Target, ribosomal silencing factor RsfS from a Deltaproteobacteria bacterium: MAPSRGREIREDKGVSLEKSLLVARLMQDKKAQDVVVLDLRELASFTDYFVICTGRSDRQVQAIAEHLEMELRALTFRPTAVEGLGAARWVLMDLGDVVVHIFQKEVREFYDLEGLWSDAPRLDLPPEFQSAGVEEEEDIGTEST

Starting antibody Fv, heavy (HC) and light (LC) chains each numbered sequentially: VH: EVQLVESGGGLIQPGGSLRLSCAASGLTVSDNNMHWVRQAPGKGLEWVSVLAKSGSASYADSVKGRFTISRNNSKNTLYLQMNSLRAEDTAIYYCARQKHIRLDSWGQGTLVTVSS VL: DIQMTQSPSSVSASVGDRVTITCRASQGFEFLLAWYQQKPGKAPQLLIYAGDSRASGVPPRFSGSGSGTDFTLTITSLQPEDFASYYCQQSNLDGSPTFGGGTKVEIK

A model of the two together, with the target as the first chain:
């Protein structure tokens, strides 16, 4: 009998958390902006984590999504659904225990999923995601474009 | 205590124009995504248009090119300018506030009848 | 974009009955789904959002559920005040909402 979310001992002994952090890292590989991980385990029944980022254009949103899809399939974390890839204003990838959201900025502000789940804890990203040693203004991962 | 009050509906002949107003209190129109949704007599709800807080507008295909959504921030009022009206535009028109992904506040509606 | 098929279009039921209303979406994510109640002559009111969350003041006899692209509103013990039309709504990823065709719930 499978446990239900939000009441019973959740099966997330780090597996879904590590998947979320992997997704956040893969987003950073493509220079996604404003990466956020929301912990929904106490608030929603349909998933454990949201991983949210912003791409600055439809092309970057597509590039982030394609990178995630490729890398996650290689690690056997195959999405059960990927929606929105054509227009790339909001791409949604459903991994079951993790739902990935890749937005253009206006669409992220329009829906404000972070406000809807404002009570959700935000995960602190690992130190390599912080600007302390590598800042976005220093162009250390800079490729033109 | 959000209140949305629509006005400006009435009887108009095909090809005519009307401007609907939605006066808001308990929220600031320019801080919210605001929608028009219509309902033909005896029929279901049909989305018409949204004005995002950013100022971007979107329209249902059935009204694109004929209807214009706008707001006046000093009057805290949303508008729907309806041109080239057709019989199928006959409906009660509601204004609604979007909170995140849901329409959580609705006005009482204003009736538009397009008839010869 | 998303097409919503809502069924049944109407149902007659007695007080105390269980009523089930279904929406099927061409694409669907449970957290994007909302249900609205509209009493005769009144504006719609939010009933359920994010698939299964009840809006403030909505009694527990109303519940939402879903799997894949199939979503259900259930009223477990129909009351006289539940005479209304019910609409599902899902947000398209481009910002526009899509409504189901509606279900009229009649007592008798």
């Amino acid at each position: 009998m499978a446990p239900s979310r939000g009441r019973e001992i959740r099966e997330d002994k780090g597996v879904s958390l590590e998947k979320s952090l992997l997704v956040a890292r893969l987003m950073q590989d493509k220079k996604a902006q404003d990466v956020v991980v929301l912990d929904l385990r106490e608030l929603a029944s349909f998933t454990d984590y949201f991983v949210i980022c912003t791409g600055r254009s439809d092309r970057q949103v597509q590039a982030i999504a394609e990178h995630l899809e490729m890398e996650l399939r290689a690690l056997t974390f195959r999405p059960t659904a990927v929606e929105g890839l054509g227009a790339a204003r909001w791409v949604l990838m459903d991994l079951g225990d993790v739902v990935v959201h890749i937005f253009q900025k206006e669409v992220r502000e329009f829906y404000d999923l972070e406000g809807l789940w404002s009570d959700a804890p935000r995960l602190d990203l690992p130190p390599e995601f912080q600007s302390a040693g590598v800042e976005e203004e220093e162009d250390i991962g800079t490729e033109s474009t | 205590e959000v209140q949305l009050v629509e006005s400006g509906g009435g009887l108009i002949q095909p090809g005519g124009s009307l401007r609907l107003s939605c006066a808001a209190s308990g929220l600031t129109v320019s801080d919210n995504n605001m929608h028009w949704v219509r309902q033909a007599p005896g029929k279901g709800l049909e989305w018409v248009s949204v004005l995002a807080k950013s100022g971007s507008a979107s329209y249902a295909d059935s009204v694109k090119g004929r209807f214009t959504i706008s707001r006046n921030n000093s009057k805290n009022t949303l508008y729907l300018q309806m041109n080239s009206l057709r019989a199928e535009d006959t409906a009660i028109y509601y204004c609604a506030r979007q909170k995140h992904i849901r329409l959580d506040s609705w006005g009482q509606g204003t009736l538009v009848t397009v008839s010869s | 974009d998303i097409q919503m098929t809502q069924s049944p279009s109407s149902v007659s039921a007695s007080v105390g009955d269980r009523v089930t209303i279904t929406c099927r979406a061409s694409q669907g994510f449970e957290f994007l789904l909302a249900w609205y109640q509209q009493k005769p002559g009144k504006a719609p009111q939010l009933l359920i959002y994010a698939g299964d969350s009840r809006a403030s003041g909505v009694p527990p006899r109303f519940s939402g559920s879903g799997s894949g692209t199939d979503f259900t509103l259930t009223i477990t013990s129909l009351q006289p005040e539940d005479f209304a039309s019910y609409y599902c709504q899902q947000s398209n990823l481009d910002g526009s909402p899509t409504f189901g065709g509606g279900t009229k719930v009649e007592i008798k």

All structures and binding outcomes here were computed, not measured.

## Variant 1: LC p.Gly95Met

The binder bearing LC p.Gly95Met, in CDR-L3, was predicted to engage the target far more tightly than the starting design. Glycine had offered only a backbone hydrogen bond to target Tyr111. Methionine lost that bond in this model but lay against target Glu106 and Phe110, probably covering helix surface that glycine left bare. This variant became the running best.

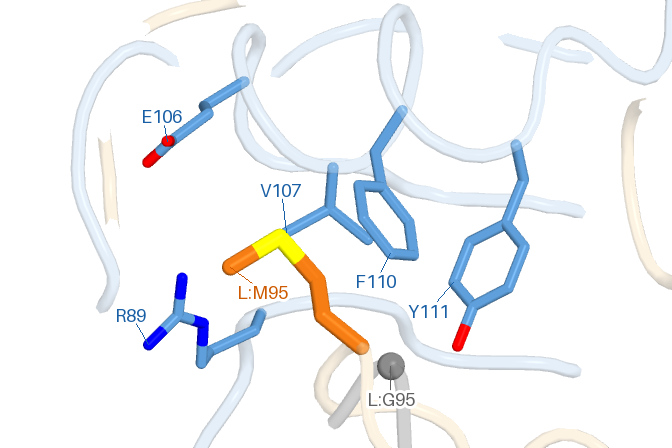
LC p.Gly95Met (old side chain gray, new orange) with target Arg89, Glu106, Val107, Phe110 and Tyr111 (blue). The close-ups each come from a single predicted structure, whose polar contacts are dashed; the text counts only contacts that most of the models share.

## Variant 2: LC p.Ser96Thr

Computationally, the binder carrying LC p.Ser96Thr bound more favorably than the running best. Both serine and threonine only grazed target Tyr111, so contacts did not explain the gain, though the branched side chain may have steadied CDR-L3. The change was carried forward alongside LC Met95.

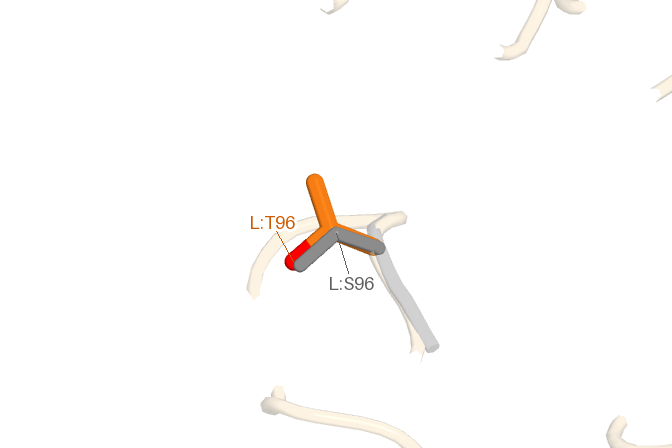
LC p.Ser96Thr, with no target residue near enough to draw.

## Variant 3: LC p.Glu30Ile

For predicted binding, LC p.Glu30Ile was neutral. In CDR-L1, isoleucine turned glutamate's glancing contact with target Phe46 into hydrophobic packing, while LC Phe29 traded target Val99 for Ala81. The rearrangement brought no net benefit, and glutamate stayed.

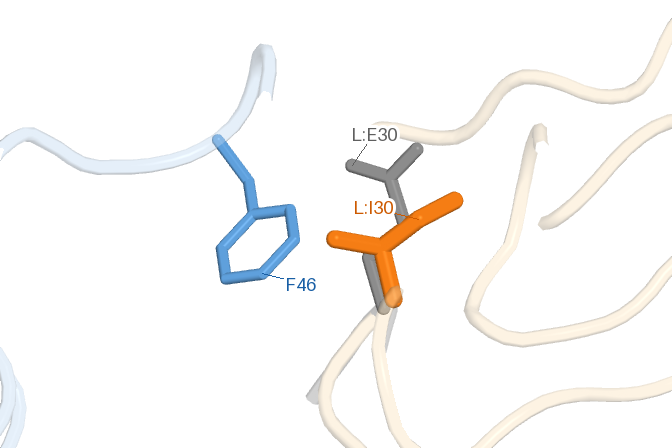
LC p.Glu30Ile beside target Phe46.

## Variant 4: HC p.Ser56Thr

Introducing HC p.Ser56Thr into CDR-H2 left predicted affinity about the same. Threonine preserved serine's hydrogen bond to target Glu106 and added packing against it. The shared hydroxyl seemed to matter more than the extra methyl, and serine was retained.

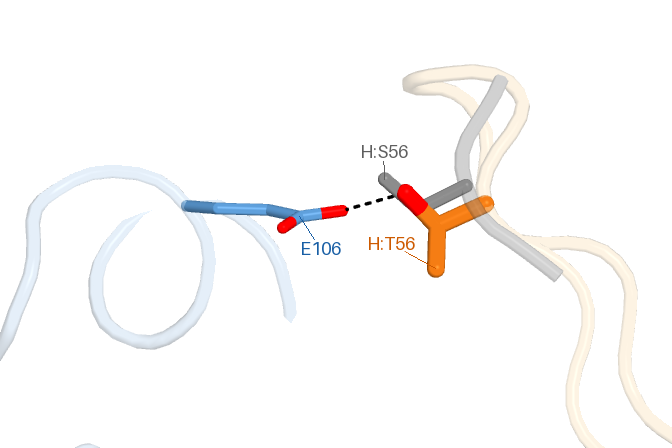
HC p.Ser56Thr beside target Glu106.

## Variant 5: LC p.Ser91Ala

LC p.Ser91Ala severely impaired predicted binding and was dropped. Serine had rested against target Tyr111, whereas alanine scarcely reached it. Removing a single hydroxyl apparently loosened a close fit between CDR-L3 and that ring.

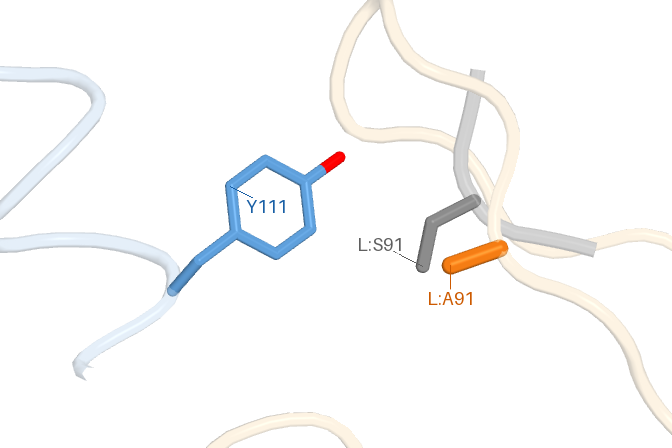
LC p.Ser91Ala beside target Tyr111.

## Variant 6: LC p.Asn92Leu

Against the running best, LC p.Asn92Leu likely lost on binding, and it was not kept. Asparagine had only brushed target Tyr111, while leucine formed a backbone hydrogen bond to it. The contacts therefore did not account for the loss; the polar amide may have helped shape CDR-L3.

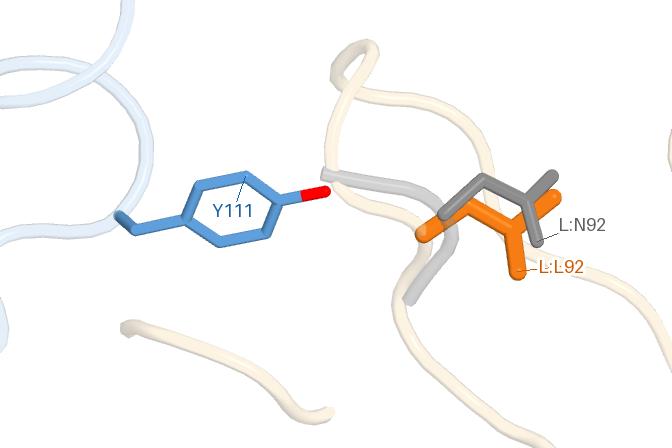
LC p.Asn92Leu beside target Tyr111.

## Variant 7: LC p.Pro97Phe

The binder bearing LC p.Pro97Phe was predicted to engage the target about as tightly as the running best. Proline had no lasting target contact, whereas phenylalanine reached from CDR-L3 to target Phe110. HC Gln98 gained a hydrogen bond to that residue's backbone, and HC His100 exchanged packing for an added hydrogen bond at target Asp112. These contacts gave no net advantage, so proline stayed.

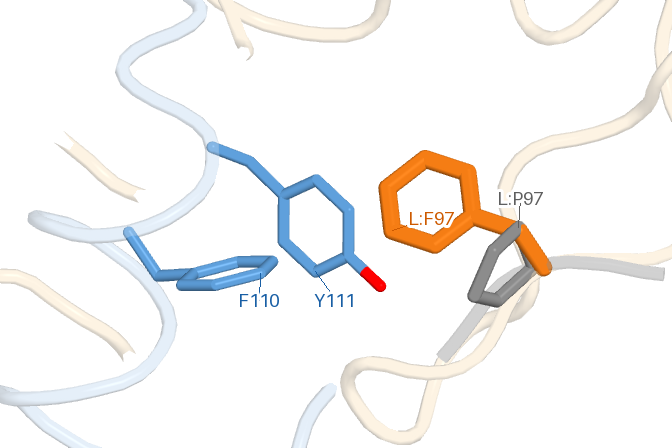
LC p.Pro97Phe with target Phe110 and Tyr111.

## Variant 8: LC p.Met95Phe

Computationally, the binder carrying LC p.Met95Phe bound far less favorably than the running best. There, methionine lay across target Glu106, Val107 and Phe110, with a backbone hydrogen bond to Tyr111. Phenylalanine kept the bond and packed against Tyr111 but lost Glu106. The pose shifted, and HC His100 stopped packing against target Asp112. A rigid ring probably could not follow the surface as the flexible chain did, and methionine was retained.

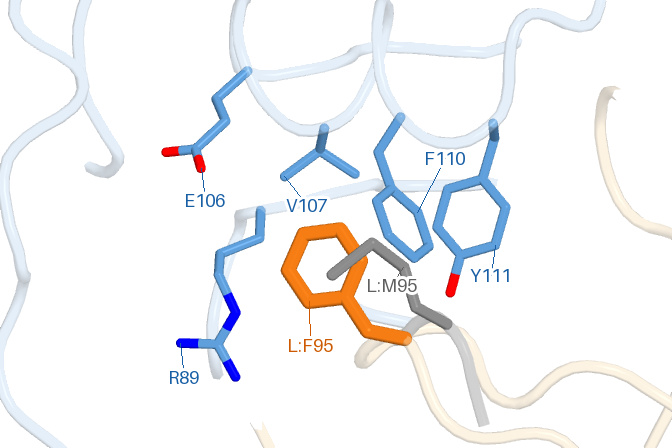
LC p.Met95Phe with target Arg89, Glu106, Val107, Phe110 and Tyr111.

## Variant 9: HC p.Ala52Phe

For predicted binding, HC p.Ala52Phe was strongly detrimental and was discarded. The CDR-H2 alanine had sat directly against target Phe110. With phenylalanine the complex could not be modelled reliably, so its contacts were unknown, but lack of room for a second ring was a plausible cause.

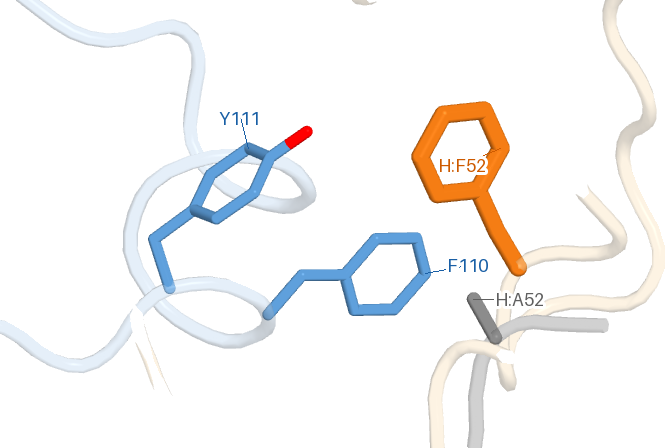
HC p.Ala52Phe with target Phe110 and Tyr111.

## Variant 10: LC p.Asp52Met

Introducing LC p.Asp52Met into CDR-L2 kept predicted affinity roughly level. Aspartate had no persistent target contact in the running best, and methionine merely skimmed target Ser45, suggesting a peripheral position. Elsewhere, HC Lys53 gained a hydrogen bond to the backbone of target Glu109. The change was not adopted.

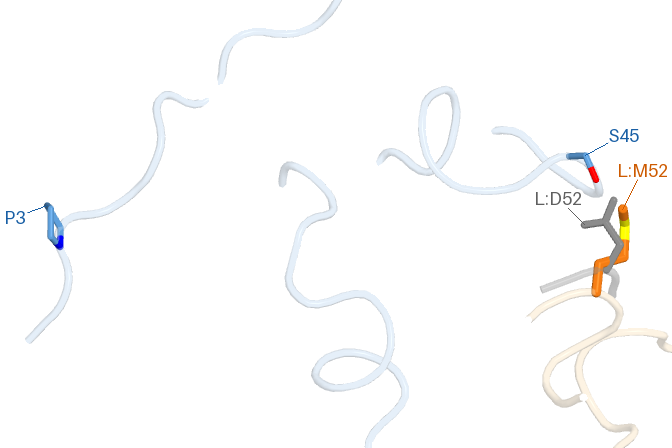
LC p.Asp52Met with target Pro3 and Ser45.

## Variant 11: LC p.Phe31Tyr

LC p.Phe31Tyr probably impaired binding and was set aside. The CDR-L1 phenylalanine had nestled among target Phe46, Phe50, Trp90, Leu92, His101, Leu113 and Trp117. Tyrosine gained Val99 but lost Trp90, His101 and Leu113, and HC Ile101 lost target Leu116. Its hydroxyl, which found no hydrogen-bond partner on the target, likely unseated the ring in this largely hydrophobic pocket.

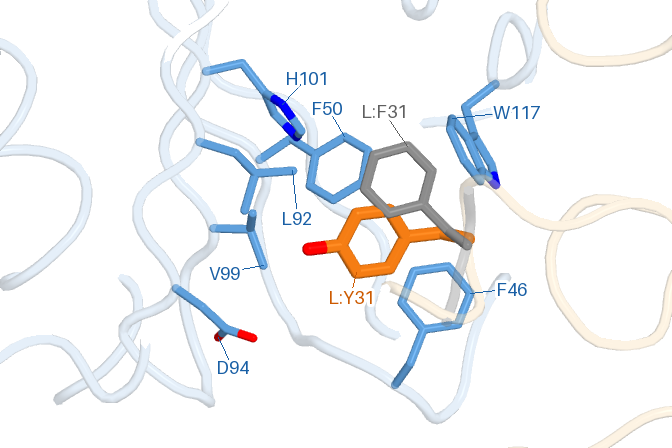
LC p.Phe31Tyr with target Phe46, Phe50, Leu92, Asp94, Val99, His101 and Trp117.

## Variant 12: LC p.Leu93Met

Against the running best, LC p.Leu93Met was predicted to lose on binding, so leucine stayed. It had bridged from CDR-L3 to the target strand residues Glu83 and Trp90. Methionine kept Trp90 but exchanged Glu83 for target Leu92, while LC Met95 lost target Glu106. The unbranched chain may have supported the loop less well.

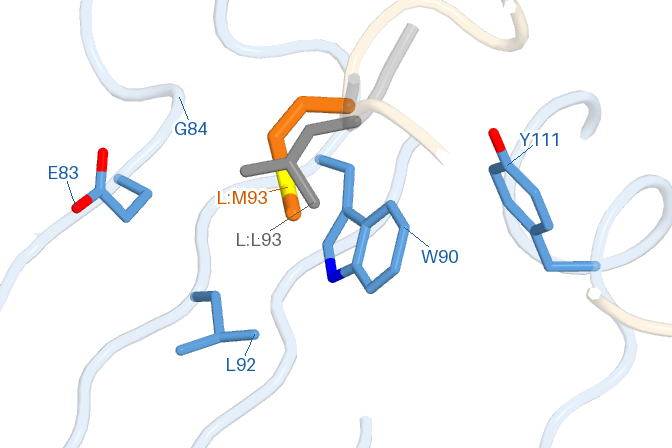
LC p.Leu93Met with target Glu83, Gly84, Trp90, Leu92 and Tyr111.

## Variant 13: LC p.Leu93Tyr

The binder bearing LC p.Leu93Tyr was expected to engage the target about as tightly as the running best. Tyrosine preserved leucine's packing against target Glu83 and Trp90, added Gly84 and Leu92, and hydrogen-bonded to Glu83. Spanning Glu83 and Trp90, which methionine had failed to do, seemed more important than the additions. Leucine was again retained.

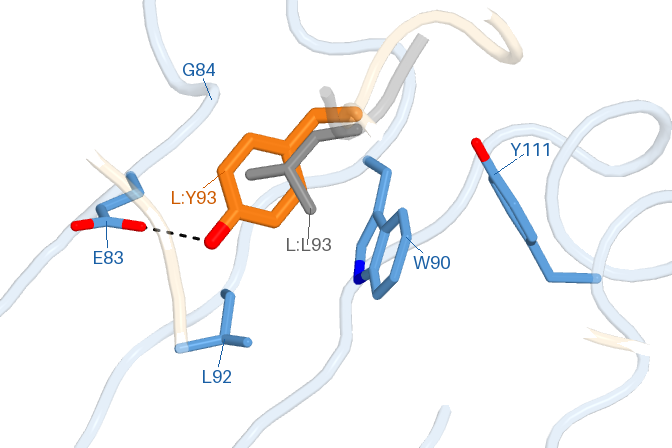
LC p.Leu93Tyr with target Glu83, Gly84, Trp90, Leu92 and Tyr111.

## Variant 14: LC p.Phe31Trp

Computationally, the binder carrying LC p.Phe31Trp bound comparably to the running best. Tryptophan held all of phenylalanine's pocket contacts, including the target Trp90, His101 and Leu113 that tyrosine had lost. The pocket apparently accepted a larger ring, pointing to the hydroxyl rather than size as tyrosine's problem. Phenylalanine remained.

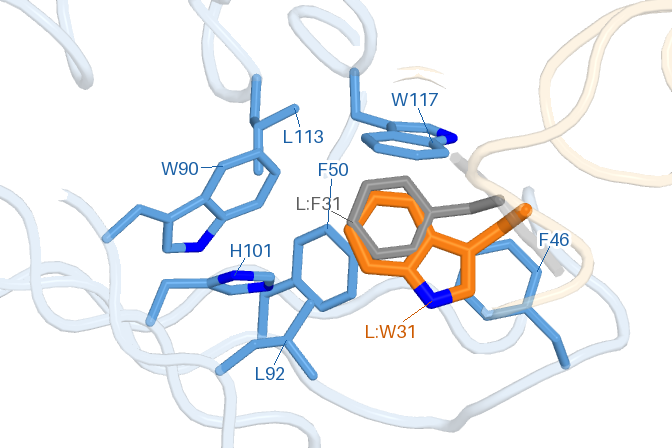
LC p.Phe31Trp with target Phe46, Phe50, Trp90, Leu92, His101, Leu113 and Trp117.

## Variant 15: HC p.Ile101Arg

For predicted binding, HC p.Ile101Arg was highly detrimental and went no further. Isoleucine in CDR-H3 had packed against target Tyr111 and Leu116. Arginine yielded no trustworthy model of the complex, perhaps because a long, charged side chain was costly to bury between those residues.

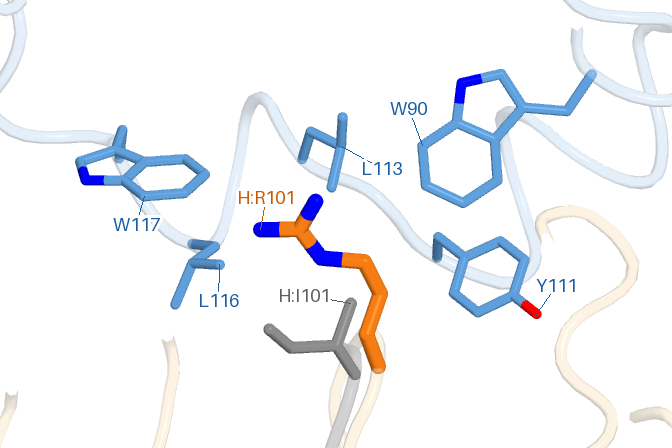
HC p.Ile101Arg, laid onto the earlier design's pose, with target Trp90, Tyr111, Leu113, Leu116 and Trp117.

## Variant 16: LC p.Tyr49Pro

Introducing LC p.Tyr49Pro sharply lowered predicted affinity, and tyrosine was kept. Both residues made only marginal contact with target Leu116, so the cause was probably indirect: proline may have distorted the framework leading into CDR-L2. Contacts shifted elsewhere, with HC Ser56 losing its hydrogen bond to target Glu106 even as HC Gln98 and His100 gained bonds to target Phe110 and Asp112, respectively.

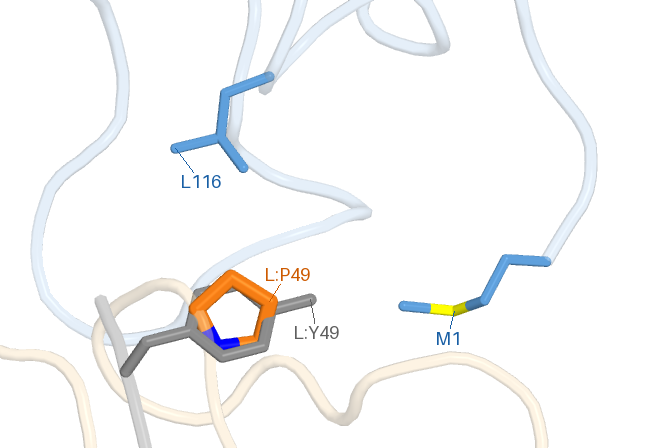
LC p.Tyr49Pro with target Met1 and Leu116.

## Variant 17: LC p.Met95Gly

LC p.Met95Gly greatly weakened predicted binding and was not kept. This reversion preserved the backbone hydrogen bond to target Tyr111 but removed the packing against Glu106, Val107 and Phe110. The methionine side chain thus appeared to supply the benefit, even with LC Thr96 present.

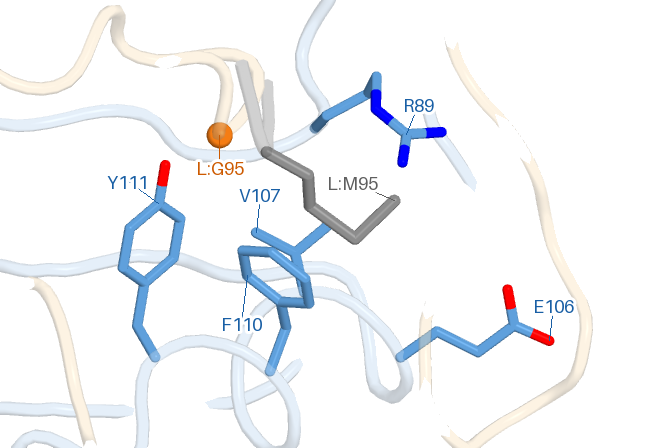
LC p.Met95Gly with target Arg89, Glu106, Val107, Phe110 and Tyr111.

## The best design and what the target wants

The best design carried LC p.Gly95Met + p.Ser96Thr. It was predicted to bind far better than the starting design, and its interface was modelled with confidence.

Final sequence: VH: EVQLVESGGGLIQPGGSLRLSCAASGLTVSDNNMHWVRQAPGKGLEWVSVLAKSGSASYADSVKGRFTISRNNSKNTLYLQMNSLRAEDTAIYYCARQKHIRLDSWGQGTLVTVSS VL: DIQMTQSPSSVSASVGDRVTITCRASQGFEFLLAWYQQKPGKAPQLLIYAGDSRASGVPPRFSGSGSGTDFTLTITSLQPEDFASYYCQQSNLDMTPTFGGGTKVEIK

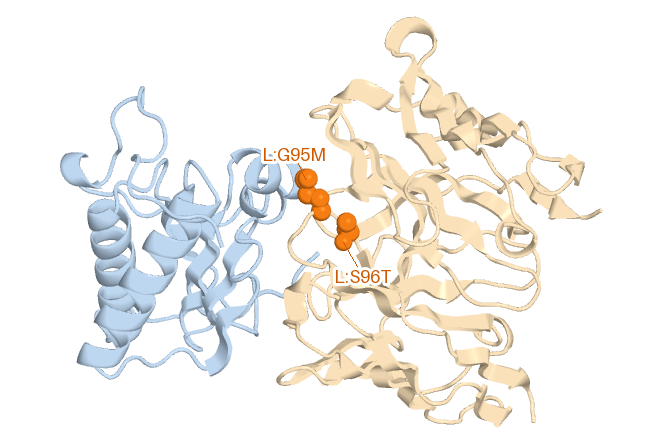
The final complex, target pale blue and binder pale orange, with side chains that differ from the start as orange spheres.

The predictions favored close, mostly hydrophobic coverage of the target's helical Glu106, Val107, Phe110 and Tyr111. This called for flexible methionine at LC 95, small alanine at HC 52, serine at LC 91 and nonpolar isoleucine at HC 101, which also reached target Leu116. HC Asn33, Val50 and Gln98 completed the surroundings of target Phe110, and HC His100 hydrogen-bonded to the backbone of target Tyr111 and Asp112, although these positions were not varied. Serine or threonine at HC 56 supplied a hydroxyl for target Glu106.

The target pocket lined by Phe46, Phe50, Trp90 and Trp117 favored phenylalanine or tryptophan at LC 31. Beside it, LC 93 did best with leucine or tyrosine spanning target Glu83 and Trp90. LC Thr96, Asn92 and Tyr49 were preferred over the alternatives tried despite little direct contact, possibly for structural reasons.

The predictions argued against phenylalanine at HC 52 or LC 95, trimming LC 91 or 95, arginine at HC 101, tyrosine at LC 31, methionine at LC 93 and proline at LC 49. Extra contacts at LC 30, LC 97 or HC 56 brought no predicted gain, so preserving the fit around target Phe110, Tyr111 and the aromatic pocket appeared to matter more than adding contacts.